The target was a MADF domain-containing protein from Obtectomera.

Target sequence: MDKEDSIRLIQLYGSFKMLWDSKDPDHLNKSKREDCWRKISKEMKLPIPELKKKLDSLTGSYRREKSKQRKSNITGSGKDSFI

Starting nanobody, numbered sequentially along the chain: QVKLQQSGGGLVQPGGSLRLSCAASESIYLLLAMGWYRQAPGNQRELVATINVLGNTEYADSVKGRFTISRDNAKNTVYLQMNNLEPGDTAVYYCNLKVLESLADYYEYWGQGTQVTVSS

Computed backbone of the complex, before any changes:
């Protein structure tokens, strides 16, 4: 999946607010969540497990970058022995 | 770290207009949504308007037909055009970005706040 396809996936996922916004009334509705994933899968022409794995990969890189920034801001004696 | 810089608030007479701006310090690959919230003294912060990266918008009922949210992707900027302002619109306005953290979760980033005062 190239960068343009990855951008498209994020845009489609973002358009289904119920998938990511805990304040959405349908957020916990498993049937409606599966309907959203089927629509994304149809548009991307890829299996749902592959799409979820790709999103996890994209967010994992971002999460590691944020974690590095927090650690670089920490100053302390006892905690440095592990992190 | 993403920083949000707001501008465009102030004092205006009832019936007047203001345009709020919120510029992000960098382009955000995992952006889900942008929005405007407001908080008057003694009240909870409330949603005013949102726009997703596909251009779909949502508005609070109290501002529909008077406020318009828009974005400029090239400038990493979201706008709120506020028309026919009423004293009840007086509040501090905050811009907000939601950025994907994991499936079913997100980070939030908030601007510094911009005072809007509607008074004669």
């Amino acid at each position: 999946m190239d960068k343009e396809d990855s951008i498209r996936l994020i845009q489609l996922y973002g358009s289904f607010k119920m998938l990511w916004d805990s304040k959405d009334p349908d957020h916990l509705n498993k049937s409606k969540r599966e309907d959203c994933w089927r629509k994304i899968s149809k548009e991307m022409k890829l299996p749902i497990p592959e799409l979820k794995k790709k999103l996890d990969s994209l967010t994992g890189s971002y999460r590691r970058e944020k974690s590095k920034q927090r650690k670089s801001n920490i100053t302390g004696s006892g905690k440095d022995s592990f992190i | 770290q993403v920083k949000l810089q707001q501008s465009g608030g102030g004092l205006v007479q009832p019936g007047g207009s203001l345009r709020l701006s919120c510029a992000a310090s960098e382009s955000i690959y995992l952006l889900l949504a942008m929005g405007w919230y407001r908080q008057a003294p003694g009240n909870q912060r409330e949603l005013v308007a949102t726009i997703n990266v596909l251009g779909n918008t949502e508005y609070a009922d109290s501002v529909k037909g008077r406020f318009t949210i828009s974005r400029d992707n090239a400038k990493n900027t979201v706008y709120l055009q506020m028309n026919n302002l009423e004293p009840g619109d007086t509040a501090v306005y905050y811009c907000n970005l939601k950025v994907l953290e994991s499936l079913a979760d997100y980070y939030e980033y908030w601007g510094q706040g911009t005072q809007v005062t509607v008074s004669s």

All structures and binding outcomes here were computed predictions, not measurements.

The first variant, p.Tyr106Asn/p.Tyr107Trp, changed the binder's CDR3, where Tyr106 had rested on target Trp20 and Tyr107 on target Tyr62 and Lys66. Predicted binding was weaker. Asn106 hydrogen-bonded to the Trp20 backbone, Trp107 met target Lys79, and the pose shifted, costing binder Ala104 its hydrogen bond to target Tyr13. The new contacts apparently did not repay the losses.

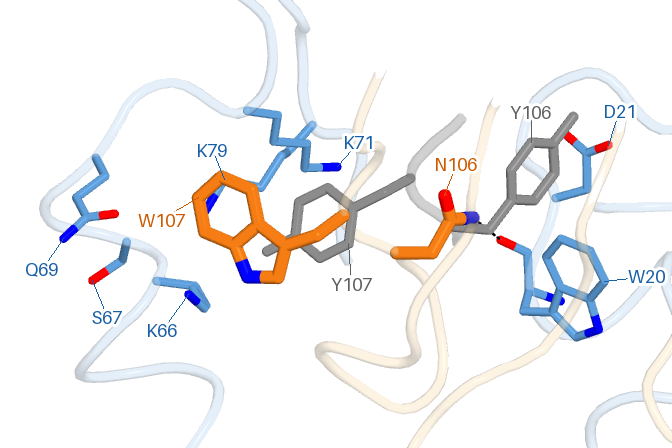
Substitutions p.Tyr106Asn/p.Tyr107Trp with target Trp20, Lys66 and Lys79, with old side chains gray, new ones orange and target residues blue. The close-ups each come from a single predicted structure, whose polar contacts are dashed; the text goes by what most predictions agree on, which may be fewer bonds.

The starting design next received p.Ser102Ile/p.Tyr106Trp, replacing the same tyrosine on Trp20 and a CDR3 serine that grazed target Thr59 and Arg63. This variant came out far behind in the prediction. It had no reliable pose, so contacts could not explain the result.

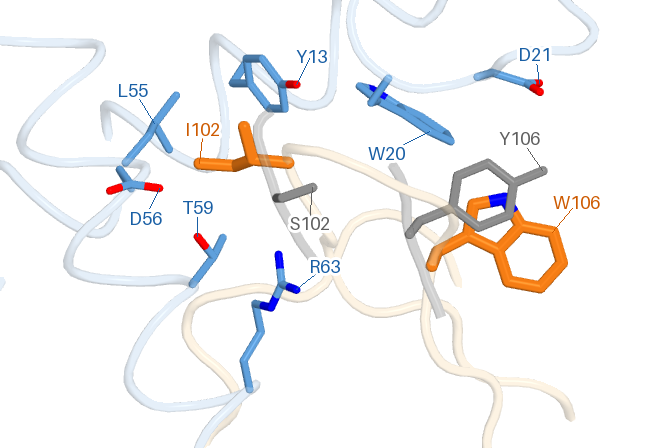
Substitutions p.Ser102Ile/p.Tyr106Trp with target Trp20, Thr59 and Arg63.

In p.Tyr29Phe/p.Ala104Gly, the old CDR1 tyrosine had packed against target Ile7, Ile10 and Leu58, and the CDR3 alanine had made a backbone hydrogen bond to target Tyr13. Predicted binding improved, and this variant became the parent. Phe29 kept those neighbors and added target Ser6, while Gly104 kept the bond. Dropping a hydroxyl may have suited the hydrophobic patch, but neither substitution was isolated, and the pose shifted.

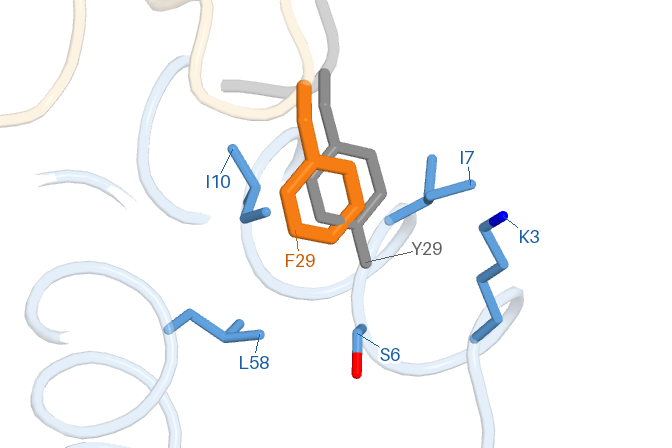
Substitution p.Tyr29Phe with target Ser6, Ile7, Ile10 and Leu58.

The variant p.Leu32Phe/p.Glu101Gln altered a CDR1 leucine lying against target Tyr13 and Trp20, and a CDR3 glutamate with a backbone hydrogen bond to target Arg63. Predicted binding was much weaker. Gln101 retained the bond, whereas Phe32 traded Tyr13 for target Gly14. The ring may have fitted poorly, or the lost negative charge near Arg63 may have mattered.

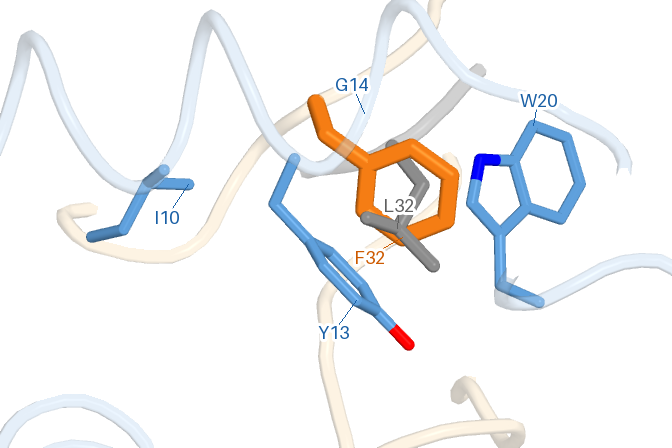
Substitution p.Leu32Phe with target Tyr13, Gly14 and Trp20.

With p.Tyr106His/p.Tyr107Glu, the binder gave up the tyrosines on target Trp20 and, in this parent, target Phe82. Predicted binding was essentially unchanged, and the parent stayed. His106 packed on Trp20 and target Asp21 and hydrogen-bonded to the Trp20 backbone, while Glu107 formed a salt bridge with target Lys66. A smaller ring thus seemed adequate at 106.

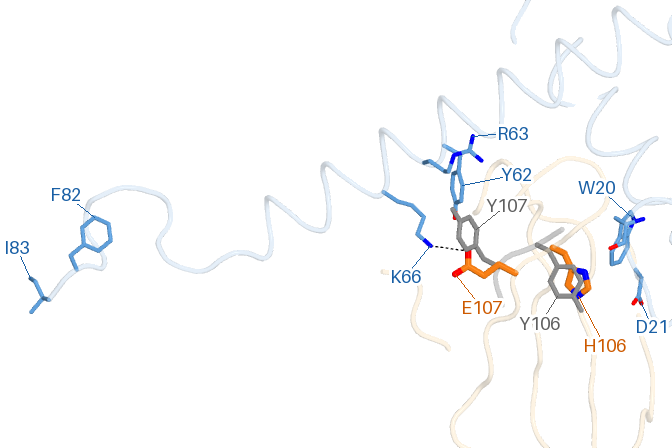
Substitutions p.Tyr106His/p.Tyr107Glu with target Trp20, Asp21, Lys66 and Phe82.

In CDR1, p.Phe29Gly/p.Leu30Phe replaced the phenylalanine covering target Ser6, Ile7, Ile10 and Leu58, and the leucine touching target Ile10, Thr59 and Tyr62. Predicted binding fell sharply. No dependable pose emerged, leaving it open whether removing one side chain or enlarging the other did more harm.

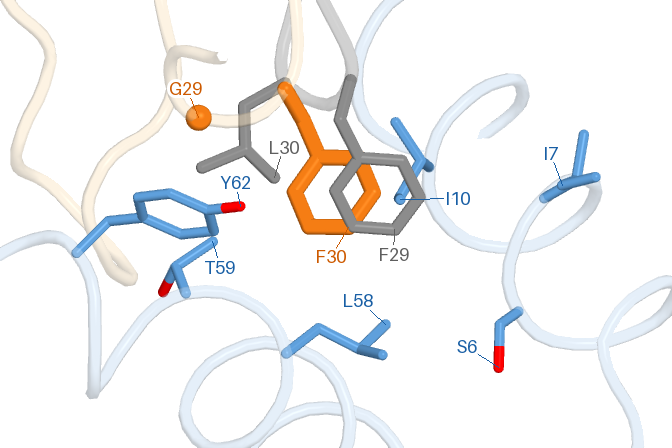
Substitutions p.Phe29Gly/p.Leu30Phe with target Ile7, Ile10, Leu58 and Tyr62.

The CDR3 pair p.Leu100His/p.Tyr109Asp changed a leucine packed on target Tyr13 and Thr59, and a tyrosine by then without a steady partner. The prediction put it far behind the parent. His100 added target Ile10 and Leu55, hydrogen-bonding to the latter's backbone, and Asp109 paired with target Lys66. However, the pose moved and binder Phe29 lost Ile10. A polar ring may have been costly in such hydrophobic surroundings.

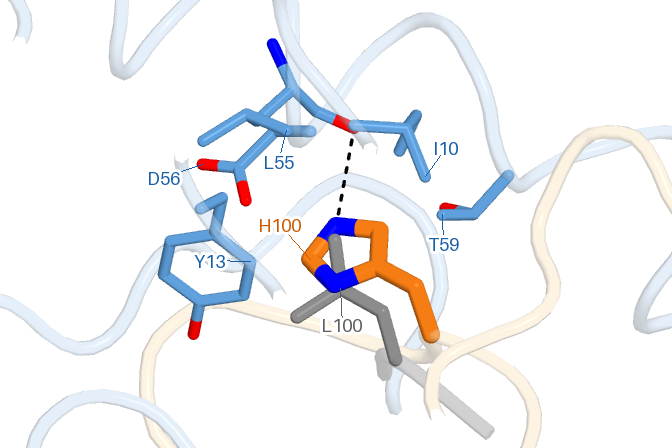
Substitution p.Leu100His with target Ile10, Tyr13, Leu55 and Thr59.

Next, p.Ala33Leu/p.Glu58Met changed a CDR1 alanine on target Trp20 and a CDR2 glutamate salt-bridged to target Lys17. Predicted binding stayed about level, and neither substitution was kept. Leu33 still touched Trp20, Met58 found no steady partner, and binder Leu54 lost target Ser15. Either the bridge mattered little or the larger leucine offset its loss.

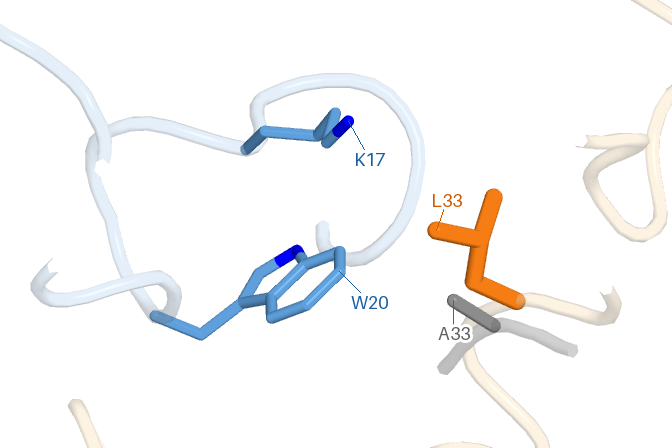
Substitution p.Ala33Leu with target Lys17 and Trp20.

The variant p.Leu30Val/p.Leu31Trp replaced the CDR1 leucine on target Ile10, Thr59 and Tyr62, and its neighbor, which only brushed Ile10. Predicted binding was greatly reduced. In a shifted pose, Val30 touched Ile10 and target Leu58 but neither Thr59 nor Tyr62, and Trp31 gained nothing. Valine was perhaps too short to span the patch, although the bulky tryptophan could also have been responsible.

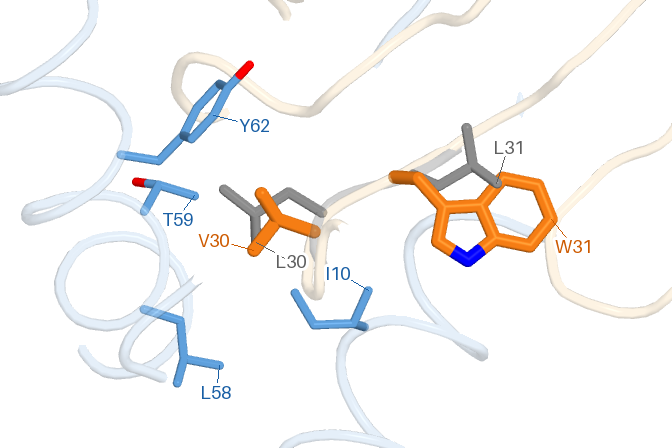
Substitutions p.Leu30Val/p.Leu31Trp with target Ile10, Leu58, Thr59 and Tyr62.

In p.Val99Thr/p.Tyr107His, the old CDR3 valine had no lasting contact, and the tyrosine lay on target Phe82. The variant came out roughly even with the parent in the prediction and was set aside. The pose shifted, and neither new residue engaged the target steadily, suggesting that the Phe82 contact was dispensable.

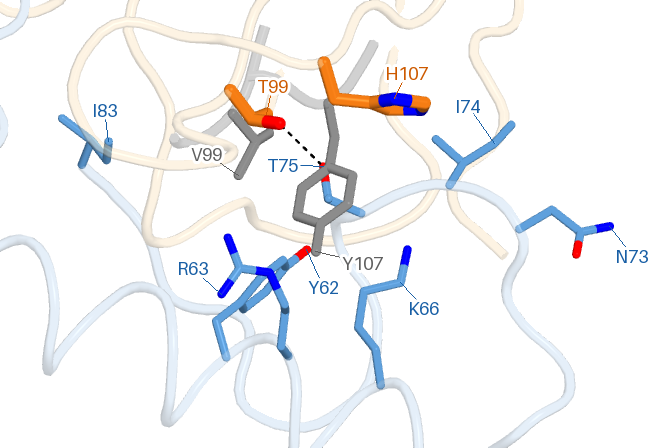
Substitutions p.Val99Thr/p.Tyr107His with target Tyr62, Arg63 and Lys66.

Then p.Tyr106Met/p.Glu108Ile exchanged the binder's ring on target Trp20 and a CDR3 glutamate lacking a steady partner. Predicted binding was far weaker. Without a trustworthy pose the cause remained uncertain, though a flexible methionine may have been a poor stand-in for a flat ring.

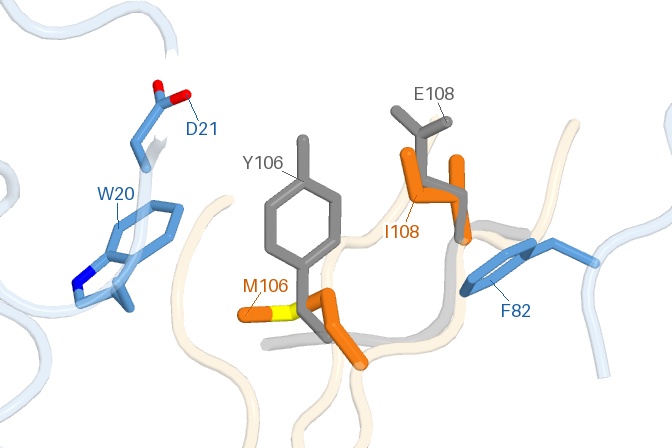
Substitutions p.Tyr106Met/p.Glu108Ile, laid onto the parent's pose, with target Trp20, Asp21 and Phe82.

The pair p.Leu32Tyr/p.Val99Ile involved the binder's leucine on target Tyr13 and Trp20, and its unengaged valine. This variant fell far behind in the prediction and yielded no credible pose. Both aromatic replacements at 32 had now accompanied large losses, hinting at limited room there.

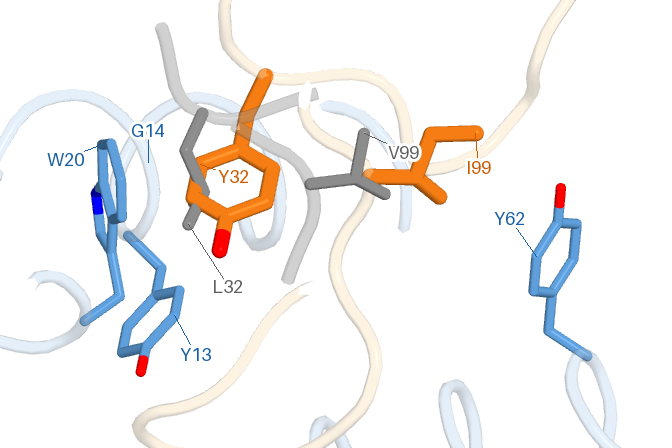
Substitutions p.Leu32Tyr/p.Val99Ile with target Tyr13, Trp20 and Tyr62.

In CDR3, p.Leu100Pro/p.Tyr107Ile removed the leucine on target Tyr13 and Thr59 and the tyrosine on target Phe82. Predicted binding was heavily reduced. Pro100 touched only Thr59, and Ile107 had no steady contact. CDR1 loosened too, with Phe29 losing target Ile10 and Leu58, and Leu30 losing Thr59. Proline's short, constrained ring plausibly disturbed the packing of both loops.

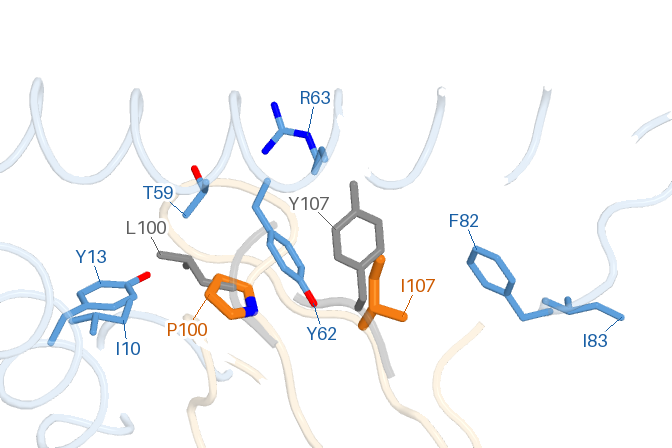
Substitutions p.Leu100Pro/p.Tyr107Ile with target Tyr13, Thr59 and Phe82.

The variant p.Phe29Val/p.Tyr107Phe changed the binder's rings on the target's Ser6, Ile7, Ile10 and Leu58 patch and on its Phe82. Predicted binding hardly moved, so the parent remained. Val29 merely skimmed Ile10, while Phe107 settled on target Tyr62. The ring at 29 was therefore probably not essential, unless the new packing at 107 compensated.

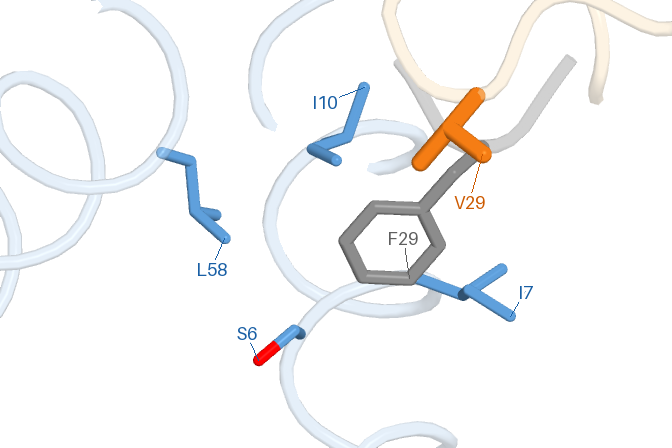
Substitution p.Phe29Val with target Ser6, Ile7, Ile10 and Leu58.

Two earlier substitutions met in p.Ala33Leu/p.Tyr107Glu, at the binder positions touching target Trp20 and Phe82, respectively. Predicted binding was stronger, making this the new parent. Leu33 packed on target Lys17 as well as Trp20, while Glu107 had no steady partner. Fuller packing at 33, this time with binder Glu58 retained, may have helped, as may a negative charge near the target's basic residues.

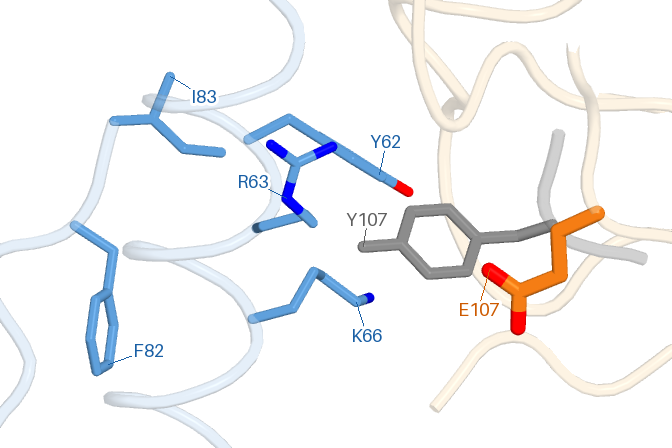
Substitution p.Tyr107Glu with target Arg63, Lys66 and Phe82.

In p.Leu30Ile/p.Leu100Phe, the first binder leucine had touched target Ile10, Leu58, Thr59 and Tyr62, and the second target Tyr13 and Thr59. Predicted binding was much the same, and the parent was kept. Ile30 held Leu58 and Tyr62, while Phe100 packed on Ile10, Tyr13 and target Leu55. Binder Glu26 gained a salt bridge to target Arg70, but binder Phe29 lost Ile10 and Leu58. Gains and losses seemingly balanced, with both sites still hydrophobic.

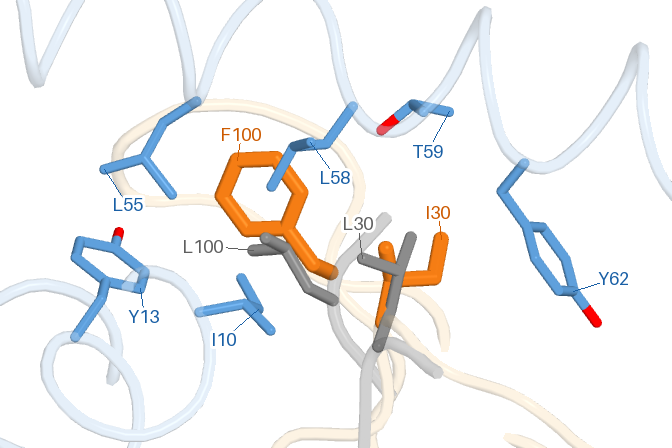
Substitutions p.Leu30Ile/p.Leu100Phe with target Ile10, Tyr13, Leu55, Leu58 and Tyr62.

The variant p.Val53Gly/p.Ser102Arg replaced a CDR2 valine packed on target Gln11 and the CDR3 serine at the fringe of target Thr59 and Arg63. It came out ahead in the prediction and became the parent. Gly53 made a backbone hydrogen bond to Gln11, binder Leu54 regained target Ser15, and binder Phe29 reached target Lys3. Arg102 sat near the like-charged Arg63, which did not explain a gain. Glycine may have let CDR2 approach more closely, though it was never tested alone.

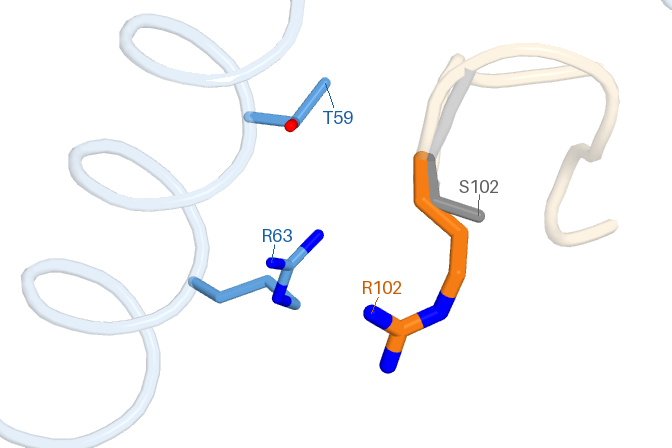
Substitution p.Ser102Arg with target Thr59 and Arg63.

In p.Leu30His/p.Gly104Tyr, the old binder leucine had lain on target Ile10, Leu58, Thr59 and Tyr62, and the glycine had bonded through its backbone to target Tyr13. Predicted binding was reduced. Tyr104 kept that bond, packed on target Leu19, Arg33 and Trp37, and hydrogen-bonded to Trp37. His30 bonded to the Leu58 backbone but lost Ile10 and Thr59. Polarity at 30 may have outweighed the added contacts.

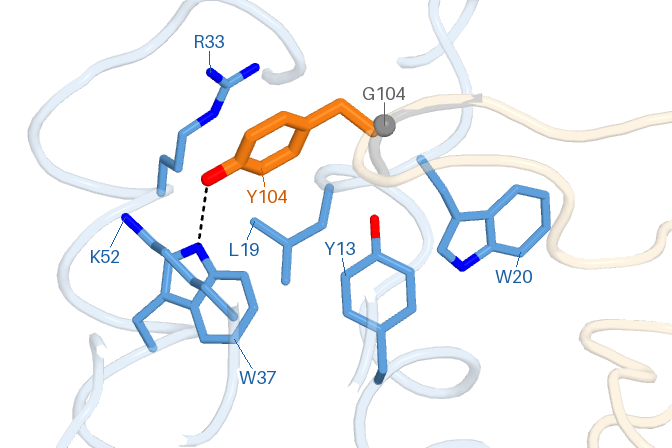
Substitutions p.Leu30His/p.Gly104Tyr with target Tyr13, Leu19, Arg33 and Trp37.

The best design overall carried p.Tyr29Phe/p.Ala33Leu/p.Val53Gly/p.Ser102Arg/p.Ala104Gly/p.Tyr107Glu. It came out far ahead of the starting nanobody in the prediction, with a confidently modelled interface.

Final sequence: QVKLQQSGGGLVQPGGSLRLSCAASESIFLLLLMGWYRQAPGNQRELVATINGLGNTEYADSVKGRFTISRDNAKNTVYLQMNNLEPGDTAVYYCNLKVLERLGDYEEYWGQGTQVTVSS

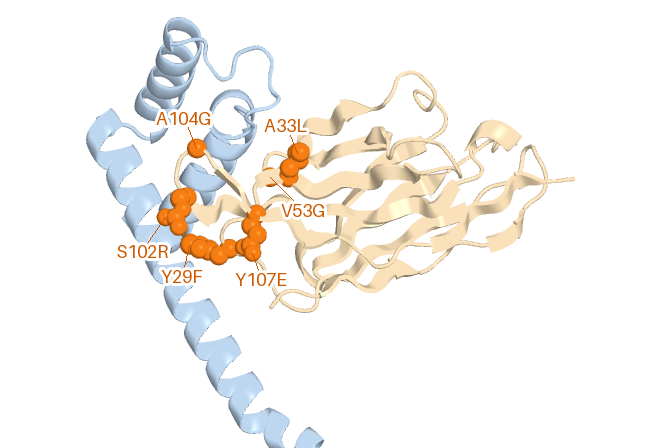
The final complex, with the target pale blue, the binder pale orange and side chains differing from the start as orange spheres.

The predictions favored hydrophobic cover for the target's helices: binder Phe29, Leu30 and Leu100 over target Ile10, Tyr13, Leu58, Thr59 and Tyr62, and the never-varied binder Leu103 against target Tyr13, Trp37, Lys52 and Leu55. Around target Trp20, they favored binder leucines at 32 and 33, with Lys98 alongside and tyrosine or histidine at 106.

Polar contacts completed the favored interface. The backbones of binder Gly53, Glu101 and Gly104 bonded to target Gln11, Arg63 and Tyr13, respectively, and in the final model binder Glu58 and Glu107 paired with target Lys17 and Lys66.

Since substitutions always came in pairs, the cautions were tentative. The predictions disfavored variants with aromatics at binder position 32, histidine or proline at 100, valine, phenylalanine or histidine at 30, and asparagine, methionine or tryptophan at 106. Extra contacts alone did not ensure stronger predicted binding, particularly when existing hydrophobic packing was disturbed.